The target is an ATP-binding protein, or possibly one domain of it. Its site consists mainly of a helix and a neighbouring strand, and the binder is a nanobody. All structures and binding effects here are computed predictions, however plausible, and none has been measured.

Target sequence: MEITIGVQHHPRELTLESDQPADEVVAAVQAAVEGRTSTLDLTDTRGRRVVVPAAALGYVEIGAETKGRVGFGQV

Starting nanobody: QVQLQESGGGLVQAGGSLRLSCAAAGRTDSIRVMGWFRQAPGKEREFVGTMRWSDGITYYADSVKGRFIISRDNAKNTVYLQMNSLKPEDTAVYYCAAFTFDEERQLFEDYWGQGTQVTVSS

Here is the predicted structure of the unmutated complex.
């Protein structure tokens, strides 16, 4: 699934592909905004970590579960 | 959309107490977390404390534990910050925040008030 992260004062969104269950991503975002963690820490499908300070989060959108990062034509 | 209005700031002597209020209006049924942050002059905004809206469980920054208490009035969609044993280093603009989750859009968003000044004199 595609995850889009809006960072405060940053003109461009961060986008990553994740194969984590969507409810695990929701729980991670909730923990960050509650102050239980200082960062939102996600791993992409390539095993790379994306780390965003919780105080810098503006929004997080969790896309539909898909394998592709692009486009309407990837059925 | 959520609108937040803080109130209750002011000048207080060290060792004193102050209570802040934050009322939420608009699309309040999507609120998952409400809480308080603060920003002192020349510093980054820092976490103070939050309340999970579903069950009322609270989390606090270490610097305020035991001195600050978050409470709420569910009927009014209002969160409070009771600040006790205030120190000059608590001087800051205090911001109310609400964090929403829209399940249809799968979207977390944050909303912020305009802030209320708290000044603790030594």
């Amino acid at each position: 699934m595609e995850i889009t992260i809006g960072v405060q004062h940053h003109p461009r969104e961060l986008t990553l592909e994740s194969d984590q269950p969507a409810d695990e991503v929701v729980a991670a975002v909730q923990a960050a905004v509650e102050g239980r963690t200082s960062t939102l820490d996600l791993t992409d499908t390539r095993g790379r970590r994306v780390v965003v300070p919780a105080a810098a989060l503006g929004y997080v959108e969790i896309g539909a579960e898909t394998k592709g990062r692009v486009g309407f034509g990837q059925v | 959309q959520v609108q937040l209005q803080e109130s209750g700031g002011g000048l207080v002597q060290a060792g004193g107490s102050l209570r802040l209020s934050c009322a939420a209006a608009g699309r309040t049924d999507s609120i998952r977390v409400m809480g308080w942050f603060r920003q002192a002059p020349g510093k980054e905004r820092e976490f103070v404390g939050t309340m999970r809206w579903s069950d009322g469980i609270t989390y606090y920054a270490d610097s305020v534990k035991g001195r600050f208490i978050i409470s709420r009035d569910n009927a009014k969609n209002t969160v409070y910050l009771q600040m006790n044993s205030l120190k000059p280093e608590d001087t800051a603009v205090y911001y109310c925040a609400a964090f929403t989750f829209d399940e249809e859009r799968q979207l977390f968003e944050d909303y912020w008030g305009q802030g209320t000044q708290v000044t603790v004199s030594s």

Numbering is sequential along each chain, with no antibody scheme. At the start, the nanobody's CDR3 loop forms backbone hydrogen bonds with target strand residues Gly58, Val60 and Ile62, while CDR1 and CDR2 meet the target helix around Gln30 and Glu34. Every mutation is made in the nanobody, and each trial is compared with the parent sequence, the best design so far.

## Trial 1: Positions 99 and 105

Q: What happens on changing Phe99 to Trp and Arg105 to Asn?

A: The variant is predicted to bind far worse and is dropped. In the parent sequence, Phe99 rests on target Val33, and Arg105 grazes target Glu61 and Ile62. The larger tryptophan may crowd the helix, but the variant cannot be placed reliably, so the cause is uncertain.

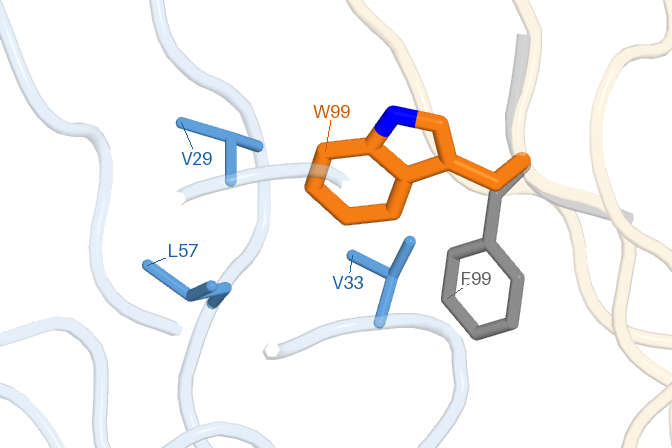
Phe99 to Trp, overlaid on the parent sequence's pose near target Val29, Val33 and Leu57, with the old side chain gray, the new one orange and target residues blue. Each close-up shows one of several predicted models, with close polar atoms joined by dashes; a bond that most other predictions lack is treated as absent in the text.

## Trial 2: Positions 106 and 110

Q: How does the complex respond to Gln106 to Leu with Asp110 to Leu?

A: The pair is predicted to stabilize it, giving a new parent sequence. Leu106 keeps glutamine's contacts with target Ile62. Position 110 trades a hydrogen bond to target Gln8 for packing against target Val33 and Leu57. In the nanobody framework, Arg45 also loses its bond to Gln8, while Phe37 meets target Ala55 and Trp112 meets Gln8. Removing a charge beside hydrophobic residues may help, though neither mutation is tested alone.

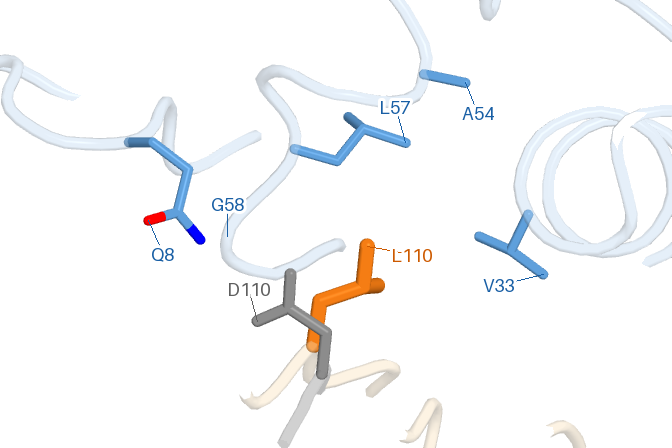
Asp110 to Leu near target Gln8, Val33, Leu57 and Gly58.

## Trial 3: Positions 33, 105 and 106

Q: What about Val33 to Leu, Arg105 to His and Leu106 to Val?

A: This combination is predicted to be damaging and is set aside. Nanobody positions 33 and 106 still touch target Glu34 and Ile62, respectively. Histidine loses the salt bridge that Arg105 makes with target Glu61 in the current parent sequence, although that loss need not be the cause.

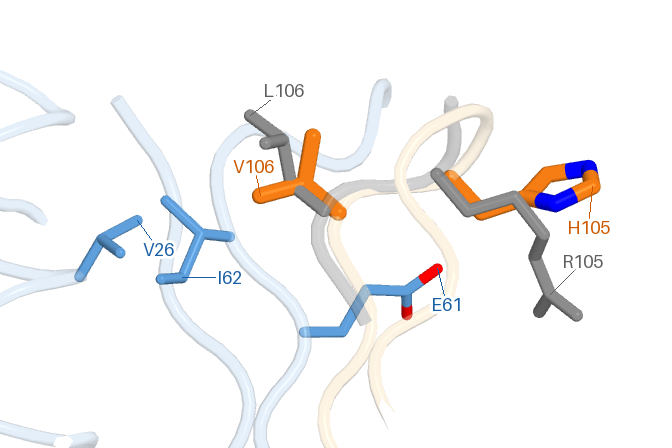
Leu106 to Val and Arg105 to His beside target Val26, Glu61 and Ile62.

## Trial 4: Positions 59, 101 and 106

Q: How do Tyr59 to Leu, Phe101 to Ile and Leu106 to Pro fare together?

A: They are predicted to destabilize the complex greatly, so the parent sequence stays. Nanobody position 59 shifts from target Glu34 to Gly35, and position 101 loses a faint contact with target Val26. Proline still touches target Ile62, but the backbone hydrogen bond disappears. Because proline has no amide hydrogen to donate, broken strand pairing is a likely contributor.

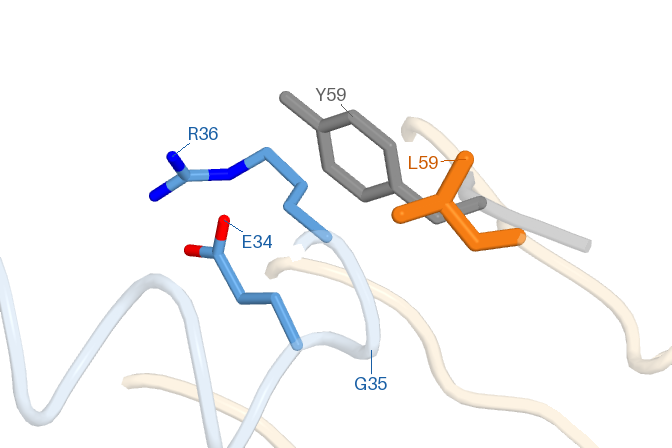
Nanobody Tyr59 to Leu beside target Glu34, Gly35 and Arg36.

## Trial 5: Position 57

Q: What does Ile57 to Ser do?

A: It is predicted to be tolerated, without gain, and is not kept. Isoleucine has no stable target contact, and serine only brushes target Arg36. Nanobody Tyr59 loses its packing on target Glu34, apparently at little cost.

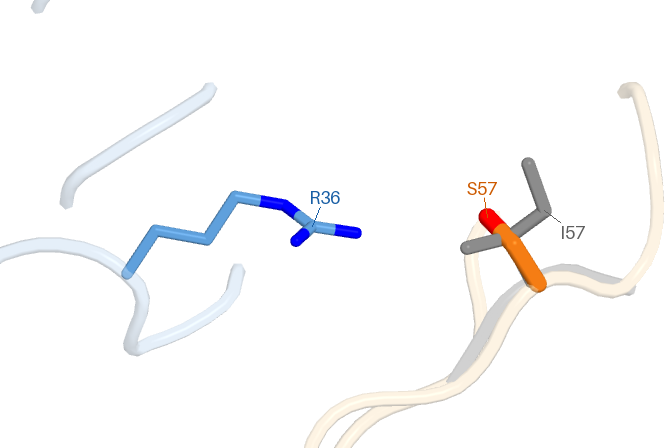
Ile57 to Ser near target Arg36.

## Trial 6: Positions 108, 109 and 110

Q: What follows from Phe108 to Tyr, Glu109 to Ser and Leu110 to His?

A: The nanobody is predicted to bind worse, and the parent sequence stands. Tyr108 gains a hydrogen bond to target Gln30 but stops packing on target Val60. His110 bonds to the backbone of target Leu57 but leaves target Val33, while position 109 remains peripheral. The new bonds may not repay the cost of burying polar groups.

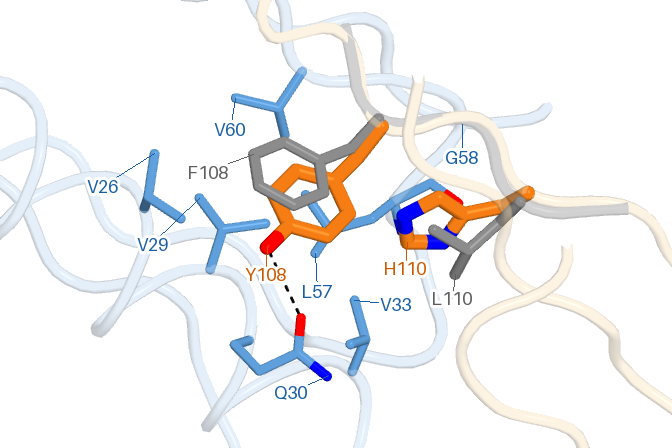
Phe108 to Tyr and Leu110 to His among target Gln30, Val33, Leu57 and Val60.

## Trial 7: Position 110

Q: How does Leu110 to Phe compare?

A: The variant is predicted to bind about equally well and is not adopted. The ring keeps leucine's contacts and adds packing on target Gly58 and Tyr59, while nanobody Phe99 loses touch with target Val29. A wider reach does not guarantee better predicted binding.

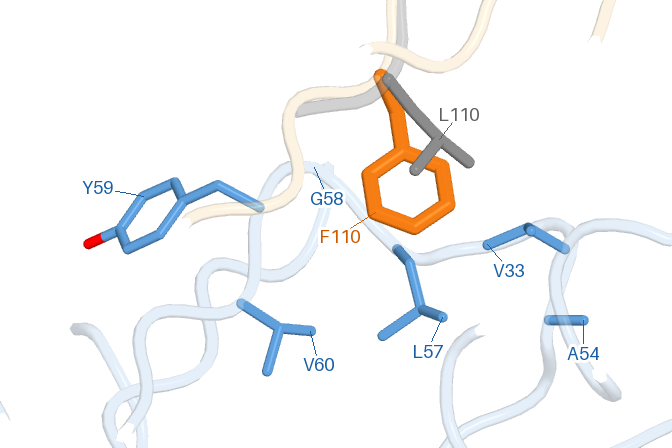
Leu110 to Phe against target Val33, Leu57, Gly58 and Tyr59.

## Trial 8: Positions 99, 106 and 107

Q: What is the effect of Phe99 to His, Leu106 to Phe and Leu107 to Trp?

A: The set is predicted to destabilize the complex and is discarded. His99 retains target Val33 but loses Val29. Phe106 adds target Val26, and Trp107 lies on target Tyr59 and Glu61 as leucine does. Polar histidine may suit the valines poorly, though the two bulkier rings could also contribute.

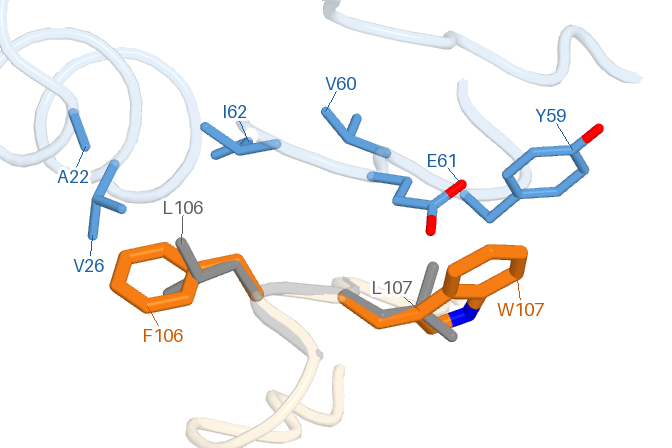
Leu106 to Phe and Leu107 to Trp near target Val26, Tyr59, Glu61 and Ile62.

## Trial 9: Position 105

Q: What comes of Arg105 to Tyr?

A: Predicted binding is essentially unchanged, and arginine stays. Tyrosine gives up the salt bridge with target Glu61 and only skims that residue and Ile62. The bridge therefore seems dispensable, perhaps because water competes for both charges.

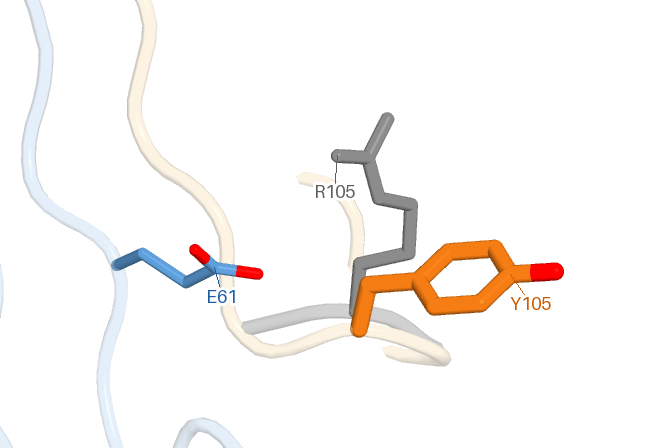
Arg105 to Tyr beside target Glu61.

## Trial 10: Position 106

Q: How does Leu106 to Ile fare?

A: The swap is predicted to be tolerated, with no advantage, so leucine remains. Both isomers pack against target Ile62 and bond to its backbone, which may explain the tie. Nanobody Phe99 again loses contact with target Val29.

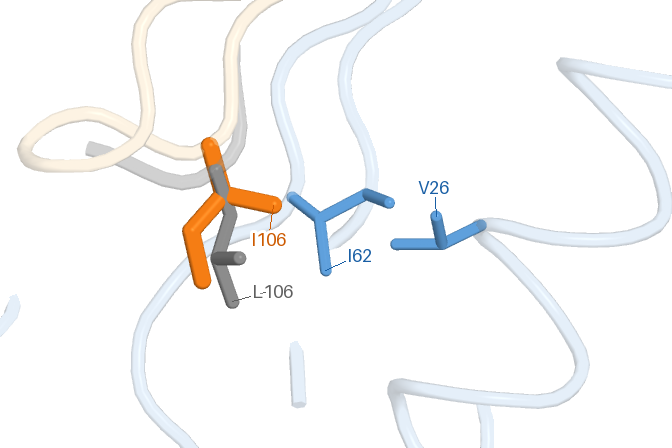
Leu106 to Ile near target Val26 and Ile62.

## Trial 11: Positions 99, 101 and 106

Q: What if Leu106 to Ile comes with Phe99 to Tyr and Phe101 to Asp?

A: Together they are predicted to be damaging, and none is kept. Tyr99 preserves contact with target Val29 and Val33, Asp101 loses a light touch on target Val26, and Ile106 keeps only its backbone bond to target Ile62. Since isoleucine alone is neutral, added polarity near the valines is a reasonable suspect.

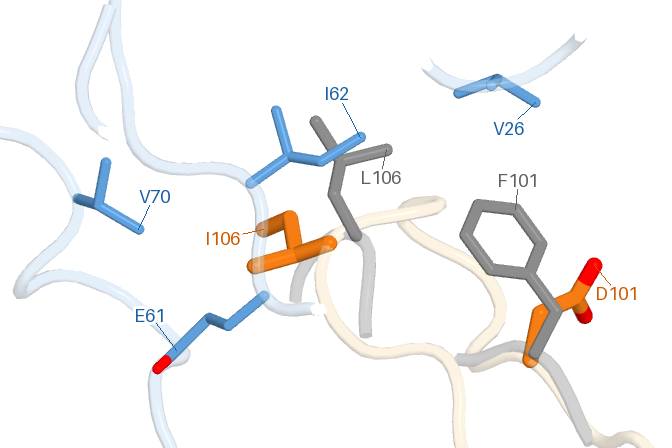
Leu106 to Ile and Phe101 to Asp near target Val26, Glu61 and Ile62.

## Trial 12: Positions 50 and 110

Q: Where do Thr50 to Gln and Leu110 to Thr lead?

A: The variant is predicted to bind far worse and is rejected. In the parent sequence, Thr50 packs against target Glu34 and bonds to its backbone, while Leu110 touches target Val33 and Leu57. Glutamine may be too long for threonine's place, but without a dependable model of the complex this is conjecture.

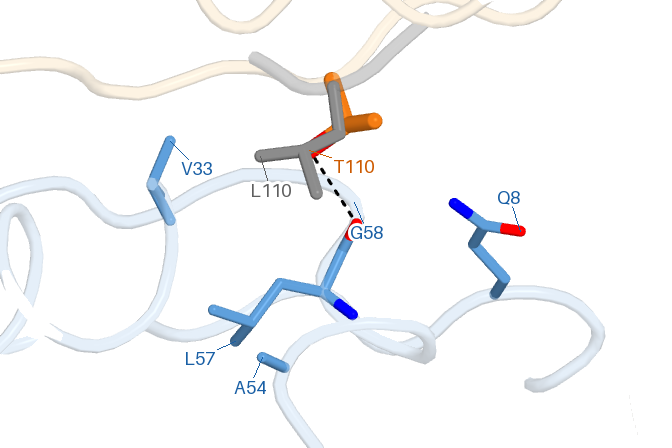
Leu110 to Thr with target Gln8, Val33, Leu57 and Gly58.

## Trial 13: Position 107

Q: What does Leu107 to Gly do to the complex?

A: It is predicted to destabilize it, so leucine is retained. Leucine lies across target Tyr59 and Glu61, whereas glycine makes only glancing contact with target Val60 and Glu61. Lost packing probably matters, and glycine may also loosen the paired backbone.

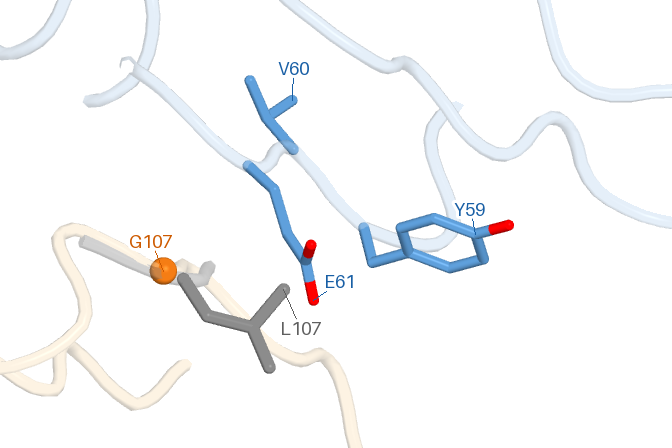
Leu107 to Gly over target Tyr59, Val60 and Glu61.

## Trial 14: Position 110

Q: What does Leu110 to Ala do to the complex?

A: The mutation is predicted to be advantageous and enters the parent sequence. Alanine gives up target Val33 and Leu57, settles against target Gly58 and keeps the backbone bond there. Nanobody Phe99 and Phe108 lose packing on target Val29 and Val60, respectively. These contacts do not explain the gain, and simple crowding is doubtful because phenylalanine is tolerated here.

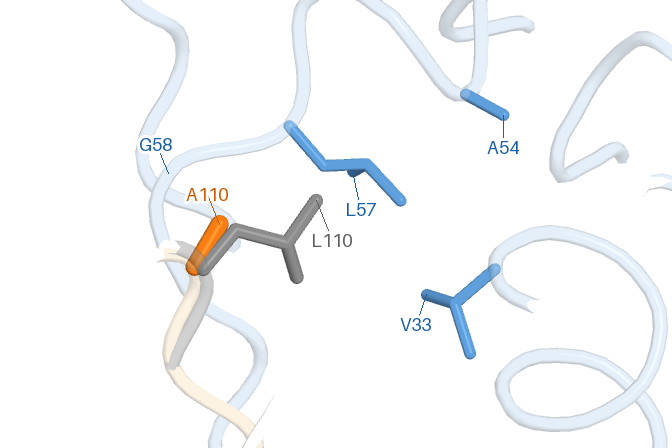
Leu110 to Ala near target Val33, Leu57 and Gly58.

## Trial 15: Positions 99, 108 and 109

Q: How do Phe99 to Leu, Phe108 to Leu and Glu109 to Thr fare?

A: The variant is predicted to bind better and becomes the parent sequence. Leu99 reaches target Val29 and Gln30 as well as Val33. Leu108 exchanges target Gln30 for packing on Val60, while Thr109 stays marginal. Nanobody Arg32 and Trp112 gain hydrogen bonds to target Gln30 and the Leu57 backbone, respectively. Leucines may fit this surface more closely than flat rings, but the credit belongs to the set.

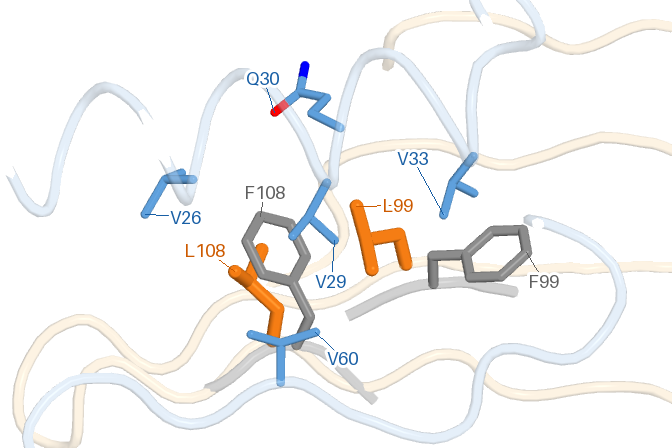
Phe108 to Leu and Phe99 to Leu against target Val26, Val29, Gln30, Val33 and Val60.

## Trial 16: Positions 50, 52 and 107

Q: What results from Thr50 to Ser, Arg52 to Tyr and Leu107 to Lys?

A: They are predicted to be severely damaging and are not carried forward. In the parent sequence, Thr50 and Arg52 grip target Glu34, the arginine through a salt bridge despite nearby target Arg36, and Leu107 covers target Tyr59 and Glu61. Disturbing both patches could be costly, but no trustworthy pose emerges to show the new contacts.

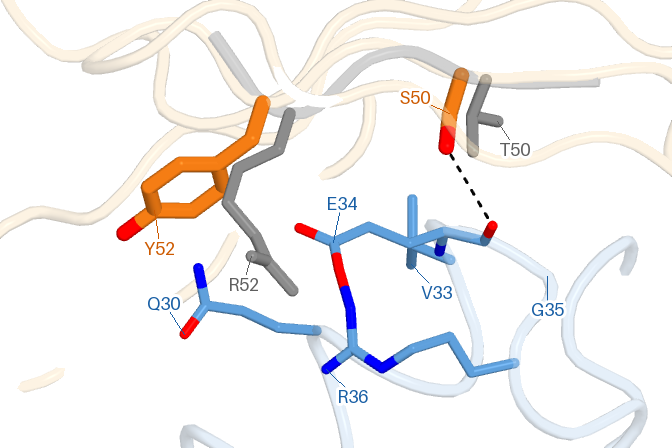
Arg52 to Tyr and Thr50 to Ser with target Glu34, Gly35 and Arg36.

## Trial 17: Position 32

Q: What is the effect of Arg32 to Lys?

A: The nanobody is predicted to bind about the same, so the parent sequence is unchanged. Arginine hydrogen-bonds to target Gln30, which lysine scarcely reaches, suggesting that this bond contributes little.

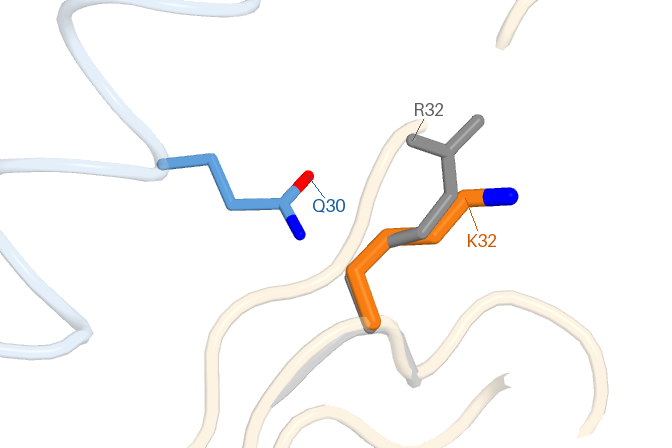
Arg32 to Lys beside target Gln30.

## What this target wants

The best design comes from trial 15 and is predicted to bind far better than the start, with a confidently modelled interface. It carries Phe99 to Leu, Gln106 to Leu, Phe108 to Leu, Glu109 to Thr and Asp110 to Ala.

Final sequence: QVQLQESGGGLVQAGGSLRLSCAAAGRTDSIRVMGWFRQAPGKEREFVGTMRWSDGITYYADSVKGRFIISRDNAKNTVYLQMNSLKPEDTAVYYCAALTFDEERLLLTAYWGQGTQVTVSS

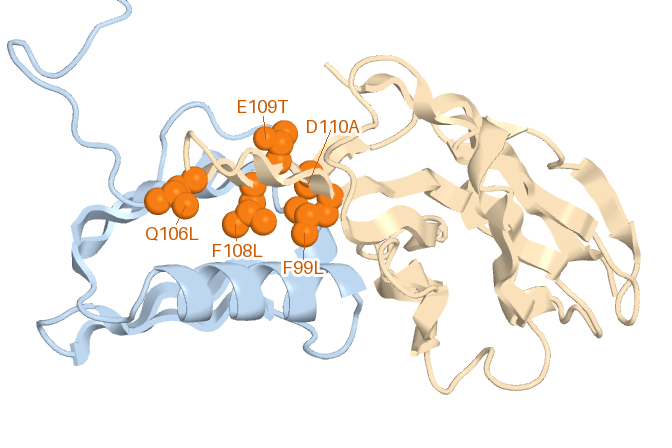
The final complex, with the target pale blue, the nanobody pale orange and side chains that differ from the start as orange spheres.

The predictions favor a CDR3 that pairs with the target strand, with nanobody positions 106, 108 and 110 making backbone bonds to target Ile62, Val60 and Gly58. They favor leucine or isoleucine at 106, leucine at 107 over target Tyr59 and Glu61, and alanine at 110. Leucines at 99 and 108, supported only as part of a set, cover the target's valines. At the helix end, the favored designs keep nanobody Thr50 and Arg52 on target Glu34, while nanobody positions 32, 57 and 105 appear more forgiving.

The predictions argue against glycine at 107. Less certainly, because these mutations come in groups, they also disfavor proline at 106, tryptophan at 99, polar side chains facing the target's valines, and replacing the threonine and arginine that hold target Glu34.